Target, an RCK N-terminal domain-containing protein: MIAIFTVGADEIRIKQMEKIAEAWGFAGKYMDSKILLNDAKKKRFNSVLVMDQEALDDNAKMELKNLGIEIIDFRNKKVLEKKIL

Starting design, a 92-residue minibinder: SPENLLNPAEIDRVAGKFKEMADEKLDDVARNSSPAARPRDLAGVAIEIVGSADVFAAENPERVDTAVYERIVDKVLDHIKPRTIAIRKAAQ

Modelled complex:
């Protein structure tokens, strides 16, 4: 089960995050770290997809790590090596 | 200008190239990822492909607007979803 944390994401990114999470069992969409942590403690998910690590405050990151919940950054820096057109 | 945007056939061809790249990465995950790493590696495939599509759109602003970009990404994410599910379940 994967949750998404949508702070810092626009509507297009939220839609993409939701589509990615659906392949995992979409546990929920969160904008408040306290609500996210409450559901994490209930074992509602084992991974969180975020726009970047700075979207989560330091306490939230620490508590998620202590619960064994993996934080996955949405941003990818891979550059295409070949012309697609 | 709207006449310069990718048409439906061109969108399908571009999406097809991203699907091929994603399929190769999924093959690598299926063969090489440990059970513990597989969830992250599968999510990584989707994230890498979105990032590659971002670069493509940024490099081709005259051919790719928001609607064309969304259509390409949606086609690719929909394509990889059933296989991502299958690889994840095979590890259980």
């Amino acid at each position: 089960m994967i949750a998404i944390f949508t702070v810092g994401a626009d509507e297009i990114r939220i839609k993409q995050m939701e589509k990615i999470a659906e392949a995992w069992g979409f546990a929920g969409k969160y904008m408040d770290s306290k609500i996210l942590l409450n559901d994490a403690k209930k074992k509602r998910f084992n991974s969180v997809l975020v726009m970047d690590q700075e979207a989560l405050d330091d306490n939230a990151k620490m508590e998620l790590k202590n619960l064994g919940i993996e934080i996955i950054d949405f941003r990818n820096k891979k550059v295409l090596e070949k012309k697609i057109l | 200008s709207p006449e310069n945007l990718l048409n439906p056939a061109e969108i399908d061809r571009v999406a097809g190239k991203f699907k091929e790249m994603a399929d190769e990465k999924l093959d690598d995950v299926a063969r090489n990822s440990s059970p513990a790493a597989r969830p992250r590696d599968l999510a990584g495939v989707a994230i890498e492909i979105v990032g590659s599509a971002d670069v493509f759109a940024a490099e081709n602003p005259e051919r790719v607007d928001t609607a064309v970009y969304e259509r390409i990404v949606d086609k690719v994410l929909d394509h990889i979803k059933p296989r991502t599910i299958a690889i994840r379940k095979a590890a259980q």

The site spanned a helical face of the target, from Ile12 to Trp24, the strand around Ile72, and the C-terminal stretch from Phe74 to Leu85. The binder's first helix lay against target Leu80 and Ile84. Its second ran from target Trp24 past Ile72 and Phe74 to Leu85, and its third followed the target's helical face, forming salt bridges to Lys15, Lys19 and Glu22. All structures and binding outcomes here were predicted by computation, and none came from an assay. Each mutant was built on and compared with the template, the best design up to that point, which at first was the starting design.

E48D/E70F was predicted to diminish binding sharply. In the binder's second helix, Glu48 had rested against target Asn76 and Lys78; the shorter Asp48 kept Lys78 and hydrogen-bonded to its backbone. In the third helix, Phe70 spread from target Ile12 onto Lys15 and Gln16. Elsewhere, binder Arg40 lost its salt bridge to the target's Glu70, and binder Ile47 and Val73 left target Phe74 and Gln16. These losses may have outweighed the local gains, though neither substitution could be singled out.

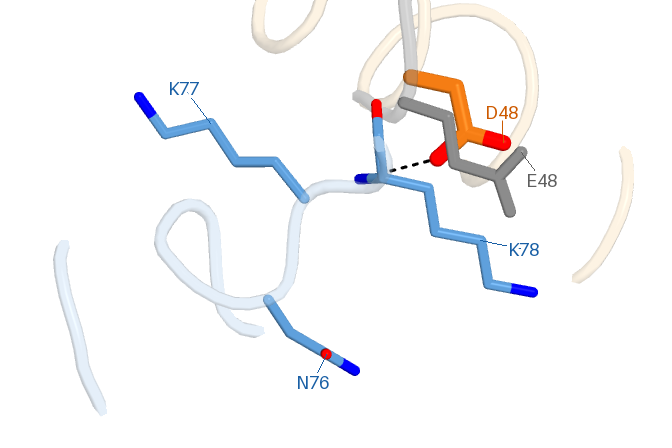
E48D beside target Asn76, Lys77 and Lys78, with the old side chain in gray, the new one in orange and target residues in blue. Here and below, any dashes link polar atoms that lie close in one sampled model; the description keeps to bonds found in a majority of the models.

L6I/R40K left computed binding about the same. Binder residue 6, in a loop, only grazed target Leu85 as either leucine or isoleucine. Lys40, in the second helix, preserved the arginine's packing and salt bridge with target Glu70, suggesting that either long, positive side chain could serve.

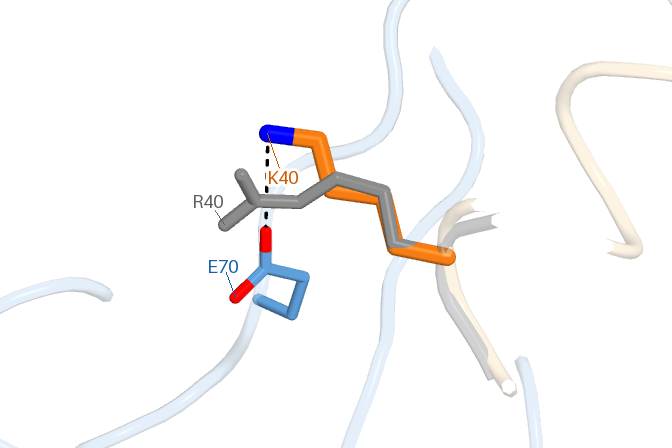
R40K beside target Glu70.

For N60H, predicted binding was essentially unchanged. The binder's loop asparagine had just brushed target Leu85, and the histidine ring settled against it more fully. That added contact did not earn the mutant a place as template.

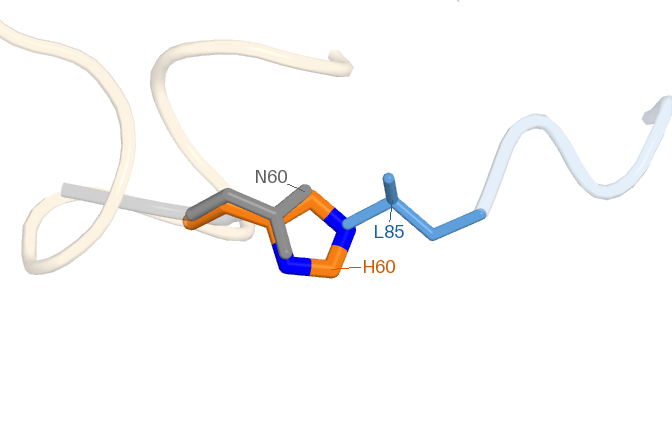
N60H beside target Leu85.

With Y69F/R88E, computed binding went down steeply. Both positions lay in the binder's third helix, where Tyr69 had hydrogen-bonded to target Arg13 and Gln16, and Arg88 had lain against target Trp24 while bonding to the backbone of Ala23. Phenylalanine lacks the hydroxyl, and glutamate cannot donate to a backbone carbonyl. The mutant could not be placed reliably on the target, so its contacts were unknown and either change might have been responsible.

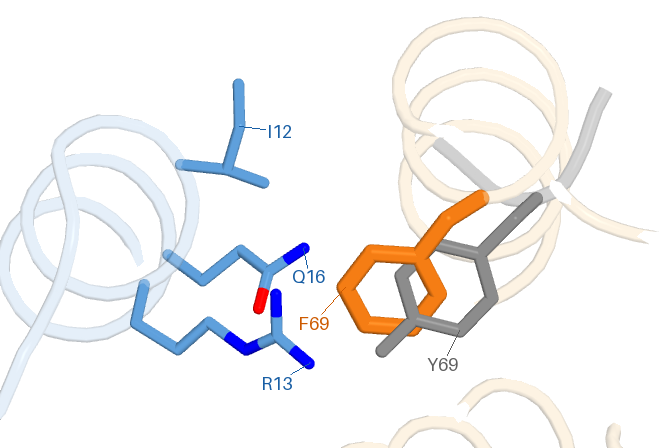
Y69F with target Ile12, Arg13 and Gln16.

M21F/I47H was predicted to diminish binding greatly. Phe21, in the binder's first helix, met target Leu80 as the methionine had. His47, in the second, kept target Phe74, gave up Asn76 and hydrogen-bonded to the backbone of Asp73. Rigid rings may have fitted less well than the aliphatic side chains they replaced, but the contacts did not explain so large a drop.

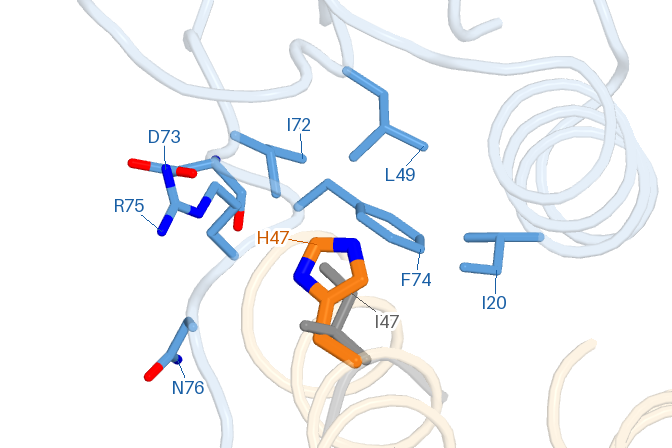
I47H among target residues including Asp73, Phe74 and Asn76.

Computed binding went down for S52F/Y69T. The small Ser52 of the binder's second helix had sat against target Leu80, whereas the bulky phenylalanine lay on Val79, and binder Met21 also lost Leu80. Thr69 made no lasting contact in place of the tyrosine's hydrogen bonds to target Arg13 and Gln16. Two separate parts of the interface had thus been disturbed at once.

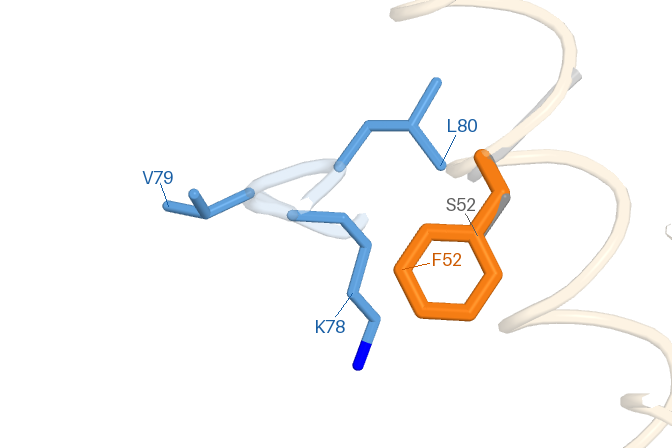
S52F with target Lys78, Val79 and Leu80.

G51A made little difference to predicted binding. The glycine, in the binder's second helix, had no persistent partner, and the added methyl group merely skimmed target Asn76. The template was retained.

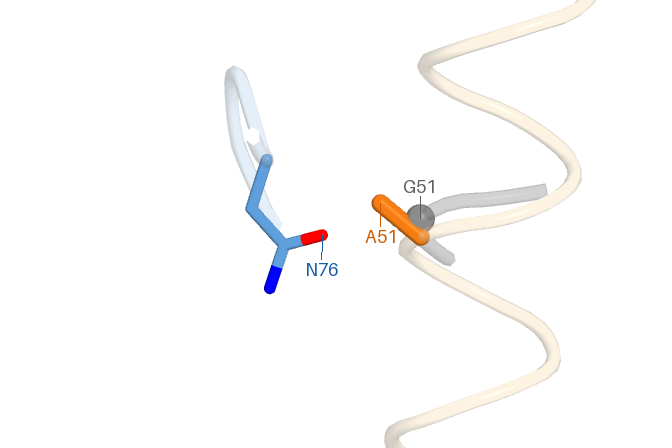
G51A near target Asn76.

F56Y also left computed binding roughly level. Phe56, in the binder's second helix, had covered target Ile84 and Leu85, while the tyrosine held only Ile84. Target Leu80 lost binder Ser52 but gained Lys25. The hydroxyl seemed tolerable, although it found no polar partner on this hydrophobic patch.

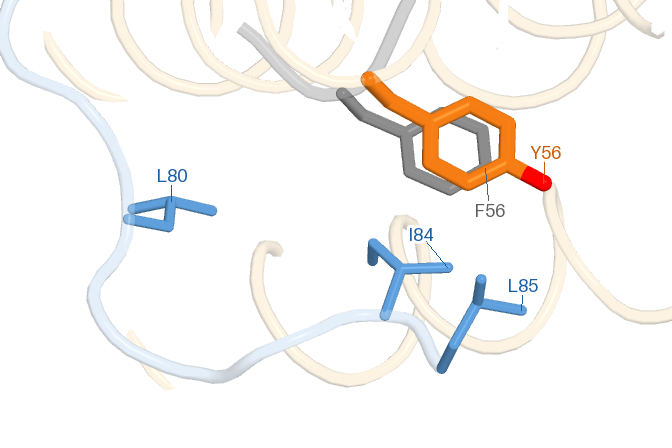
F56Y with target Leu80, Ile84 and Leu85.

E70L was predicted to diminish binding. The binder's Glu70 had packed against target Ile12, which the leucine hardly reached, and binder Val73 slipped off target Gln16, as it had in the Phe70 mutant. A hydrophobic neighbor was evidently no guarantee that a hydrophobic replacement would suit. The glutamate's charge may have been useful near the target's Arg13 and Lys15, though it formed no salt bridge to them.

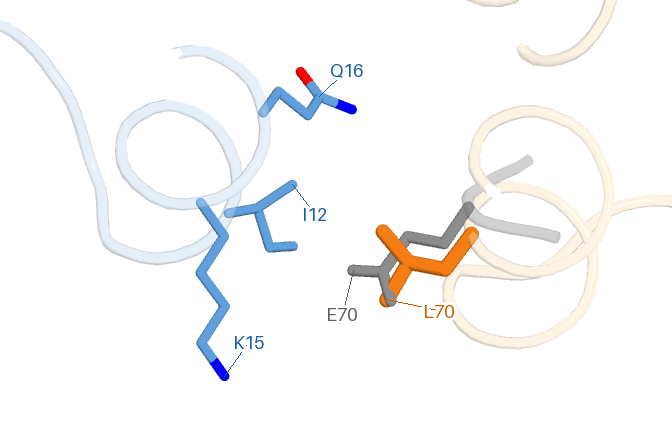
E70L with target Ile12, Lys15 and Gln16.

Predicted binding held about steady with I85A. Shortening this side chain in the binder's third helix removed most of its contact with target Ala23. Binder Leu77 and Thr84 picked up target Gln16 and Trp24, while binder Met21 and Ser52 left Leu80 and Pro39 left Trp24. The isoleucine's bulk appeared dispensable.

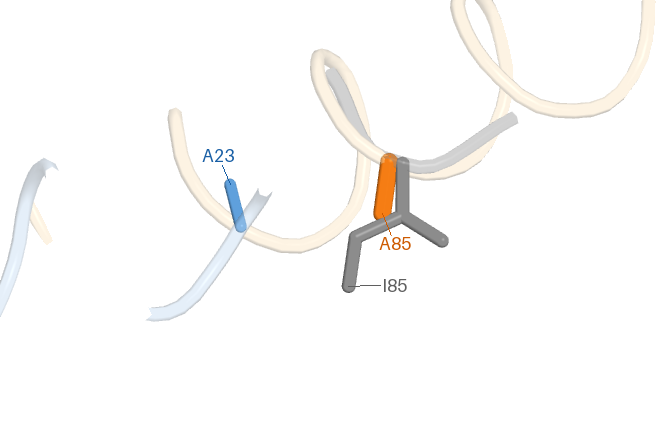
I85A beside target Ala23.

Y69T, now on its own, sent computed binding down. The threonine had a hydroxyl but was presumably too short to reach target Arg13 and Gln16, and binder Glu70 came away from target Ile12. This substitution was enough to account for the decline of S52F/Y69T, leaving the effect of Phe52 unresolved.

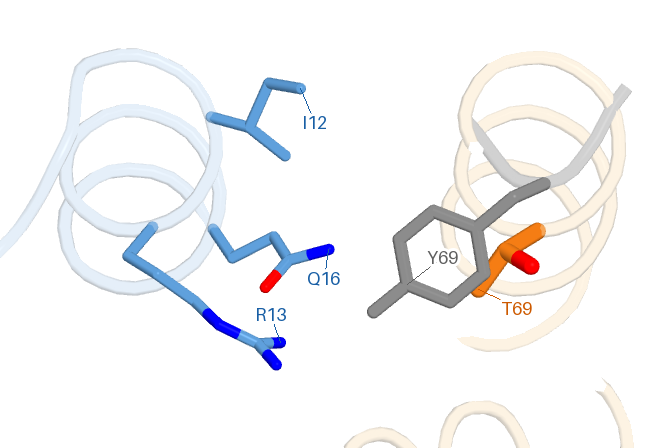
Y69T with target Ile12, Arg13 and Gln16.

A43V was predicted to boost binding. Ala43, in the binder's second helix, had faced target Trp24 and Ile72, and valine kept both partners while adding two methyl groups. The likeliest explanation was fuller packing between these hydrophobic side chains. Binder Leu77 and Thr84 also gained target Gln16 and Trp24, although those contacts had appeared before without benefit, and binder Glu48 lost target Lys78. This mutant became the template.

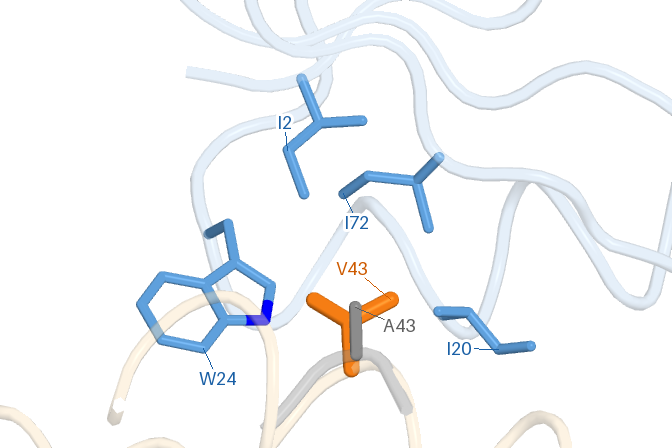
A43V among target Ile2, Ile20, Trp24 and Ile72.

On the Val43 template, computed binding went down with F18Y/S52P. Phe18, in the binder's first helix, had packed against target Ile84, but the tyrosine had no stable contact. Pro52 pressed on target Val79, which the serine had only grazed. The binder shifted on the target, and its Lys17 and Leu77 lost Ile84 and Gln16. Either a hydroxyl at a hydrophobic contact or a proline straining the second helix could have caused this.

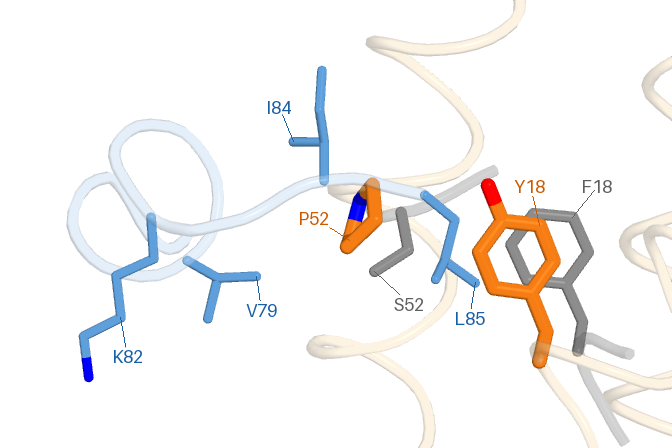
S52P and F18Y with target Val79, Lys82, Ile84 and Leu85.

D54E was predicted to diminish binding severely. Asp54, in the binder's second helix, had formed a salt bridge with target Arg13, and the longer glutamate reached Arg75 as well. Binder Thr66 gained target Ile12, Leu77 moved from target Gln16 to Ile20, and Lys17 lost target Ile84. The extra methylene may have altered how the binder sat, so that an additional salt bridge came at the expense of overall fit.

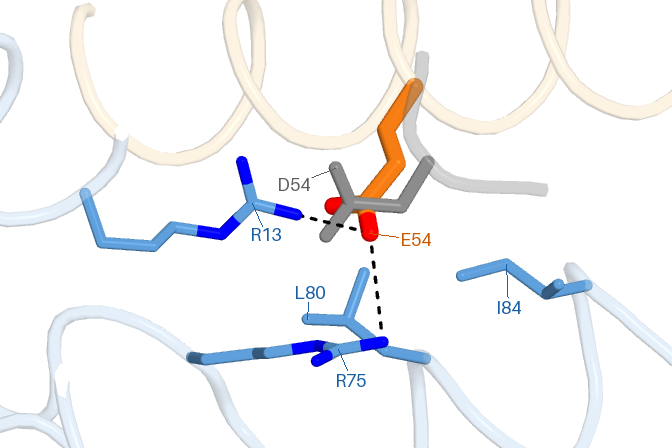
D54E with target Arg13, Arg75, Leu80 and Ile84.

G51A, repeated on the Val43 template, was predicted to diminish binding. Here the binder's glycine lightly touched target Val79, and the alanine had no consistent contact. So small a change in contacts did not explain the decline, but a substitution that was neutral in one background had proved unfavorable in another.

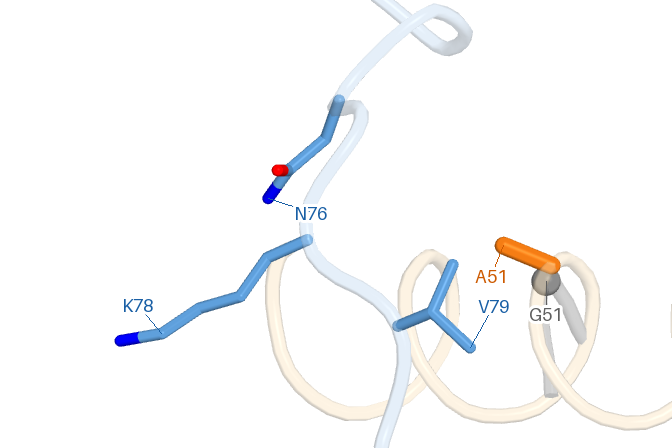
G51A near target Asn76, Lys78 and Val79.

For V55A/T84Y, computed binding went down. Binder residue 55, in the second helix, stayed clear of the target in both forms. Tyr84, in the third, met the same target Ala23 and Trp24 as the threonine, while binder Lys81 lost its packing against target Glu22 and Leu77 left Gln16. The large ring may have nudged the helix away, or the smaller Ala55 may have weakened the binder's own packing.

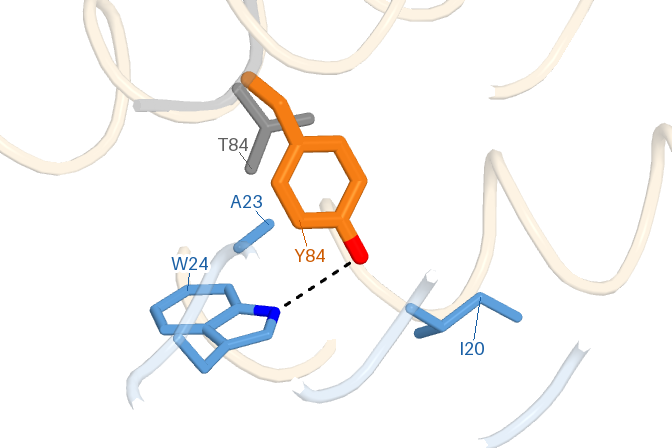
T84Y with target Ile20, Ala23 and Trp24.

L77H brought computed binding far down. Leu77, midway along the binder's third helix, had lain against target Gln16 and Lys19; histidine kept Lys19 but traded Gln16 for Ile20. Binder Val50 gained Gln16, yet binder Glu70, Val73 and Thr84 lost target Ile12, Gln16 and Ala23, respectively. A flat, polar ring at this central position seemed to loosen packing along the whole helix.

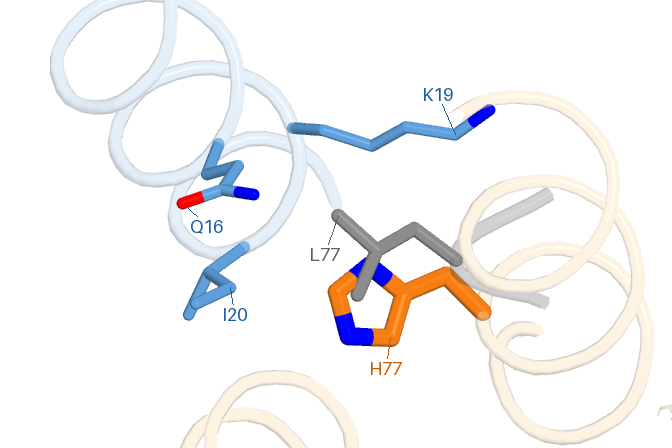
L77H with target Gln16, Lys19 and Ile20.

P39K/N60H was predicted to boost binding. Pro39, early in the binder's second helix, had touched only target Trp24. Lysine kept that contact, extended onto Ile2 and hydrogen-bonded to Asn46 and Ser47, pairing a hydrocarbon stem with a polar tip. Binder His60 again settled against target Leu85. Since N60H alone had been neutral on the earlier template, Lys39 was the more probable source of the gain. Both substitutions joined Val43 in the new template.

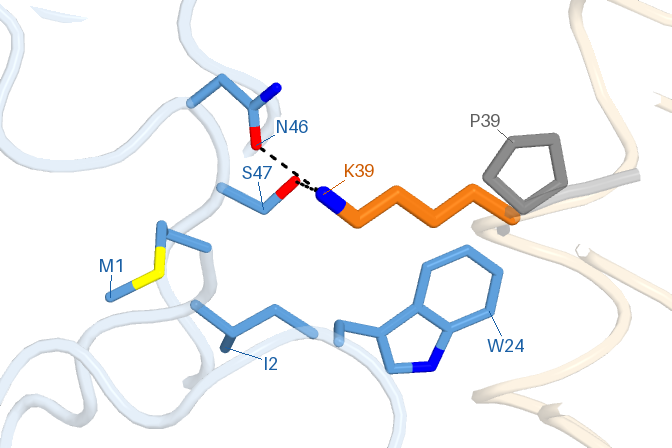
P39K with target Met1, Ile2, Trp24, Asn46 and Ser47.

H60S/K81R produced no appreciable change in computed binding. Serine gave up the histidine's contact with target Leu85, consistent with a minor role for that binder loop position. Arg81, in the third helix, reproduced the lysine's packing on target Glu22 and Ala23 and its salt bridge to Glu22, and binder Ile47 regained target Asn76. The template stayed as it was.

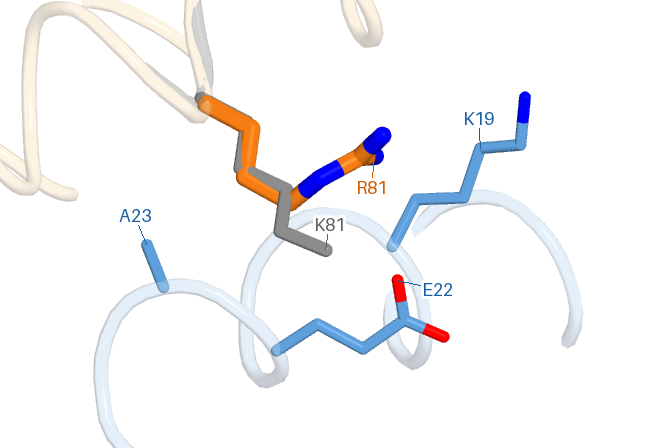
K81R with target Lys19, Glu22 and Ala23.

The best design overall carried P39K/A43V/N60H. Its interface was modelled with confidence, and its predicted binding was far stronger than that of the starting design.

Final design: SPENLLNPAEIDRVAGKFKEMADEKLDDVARNSSPAARKRDLVGVAIEIVGSADVFAAEHPERVDTAVYERIVDKVLDHIKPRTIAIRKAAQ

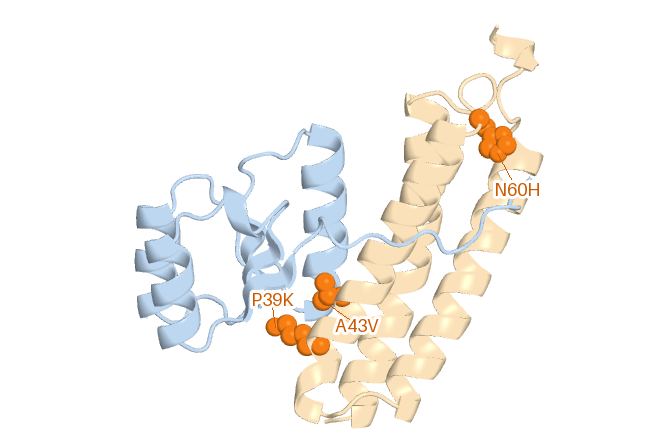
The whole final complex, with the target in pale blue, the binder in pale orange and the side chains that differ from the start as orange spheres.

The predictions favored closer packing around target Trp24: a small, branched hydrophobe at binder position 43, against Trp24 and Ile72, and probably a lysine at 39, long enough to reach target Asn46 and Ser47. Along the target's helical face, they favored keeping binder Tyr69 for hydrogen bonds to Arg13 and Gln16, the short Asp54 opposite Arg13, glutamate at 70 and an aliphatic leucine at 77. Either lysine or arginine appeared to suit binder positions 40 and 81, opposite target Glu70 and Glu22.

The final model also retained binder Phe18, Met21 and Phe56 on the target's hydrophobic C-terminal stretch, Ile47 on Phe74, Asp74 and Asp78 against Lys19, and Arg88 at Ala23 and Trp24, although the individual need for each was not established. Binder positions 60 and 85 were permissive. The predictions argued against shortening Tyr69, lengthening Asp54, putting a hydrophobe at 70 or a histidine at 77, and replacing Gly51 with alanine once Val43 was present. New contacts tended not to help when the surrounding interface gave way to accommodate them.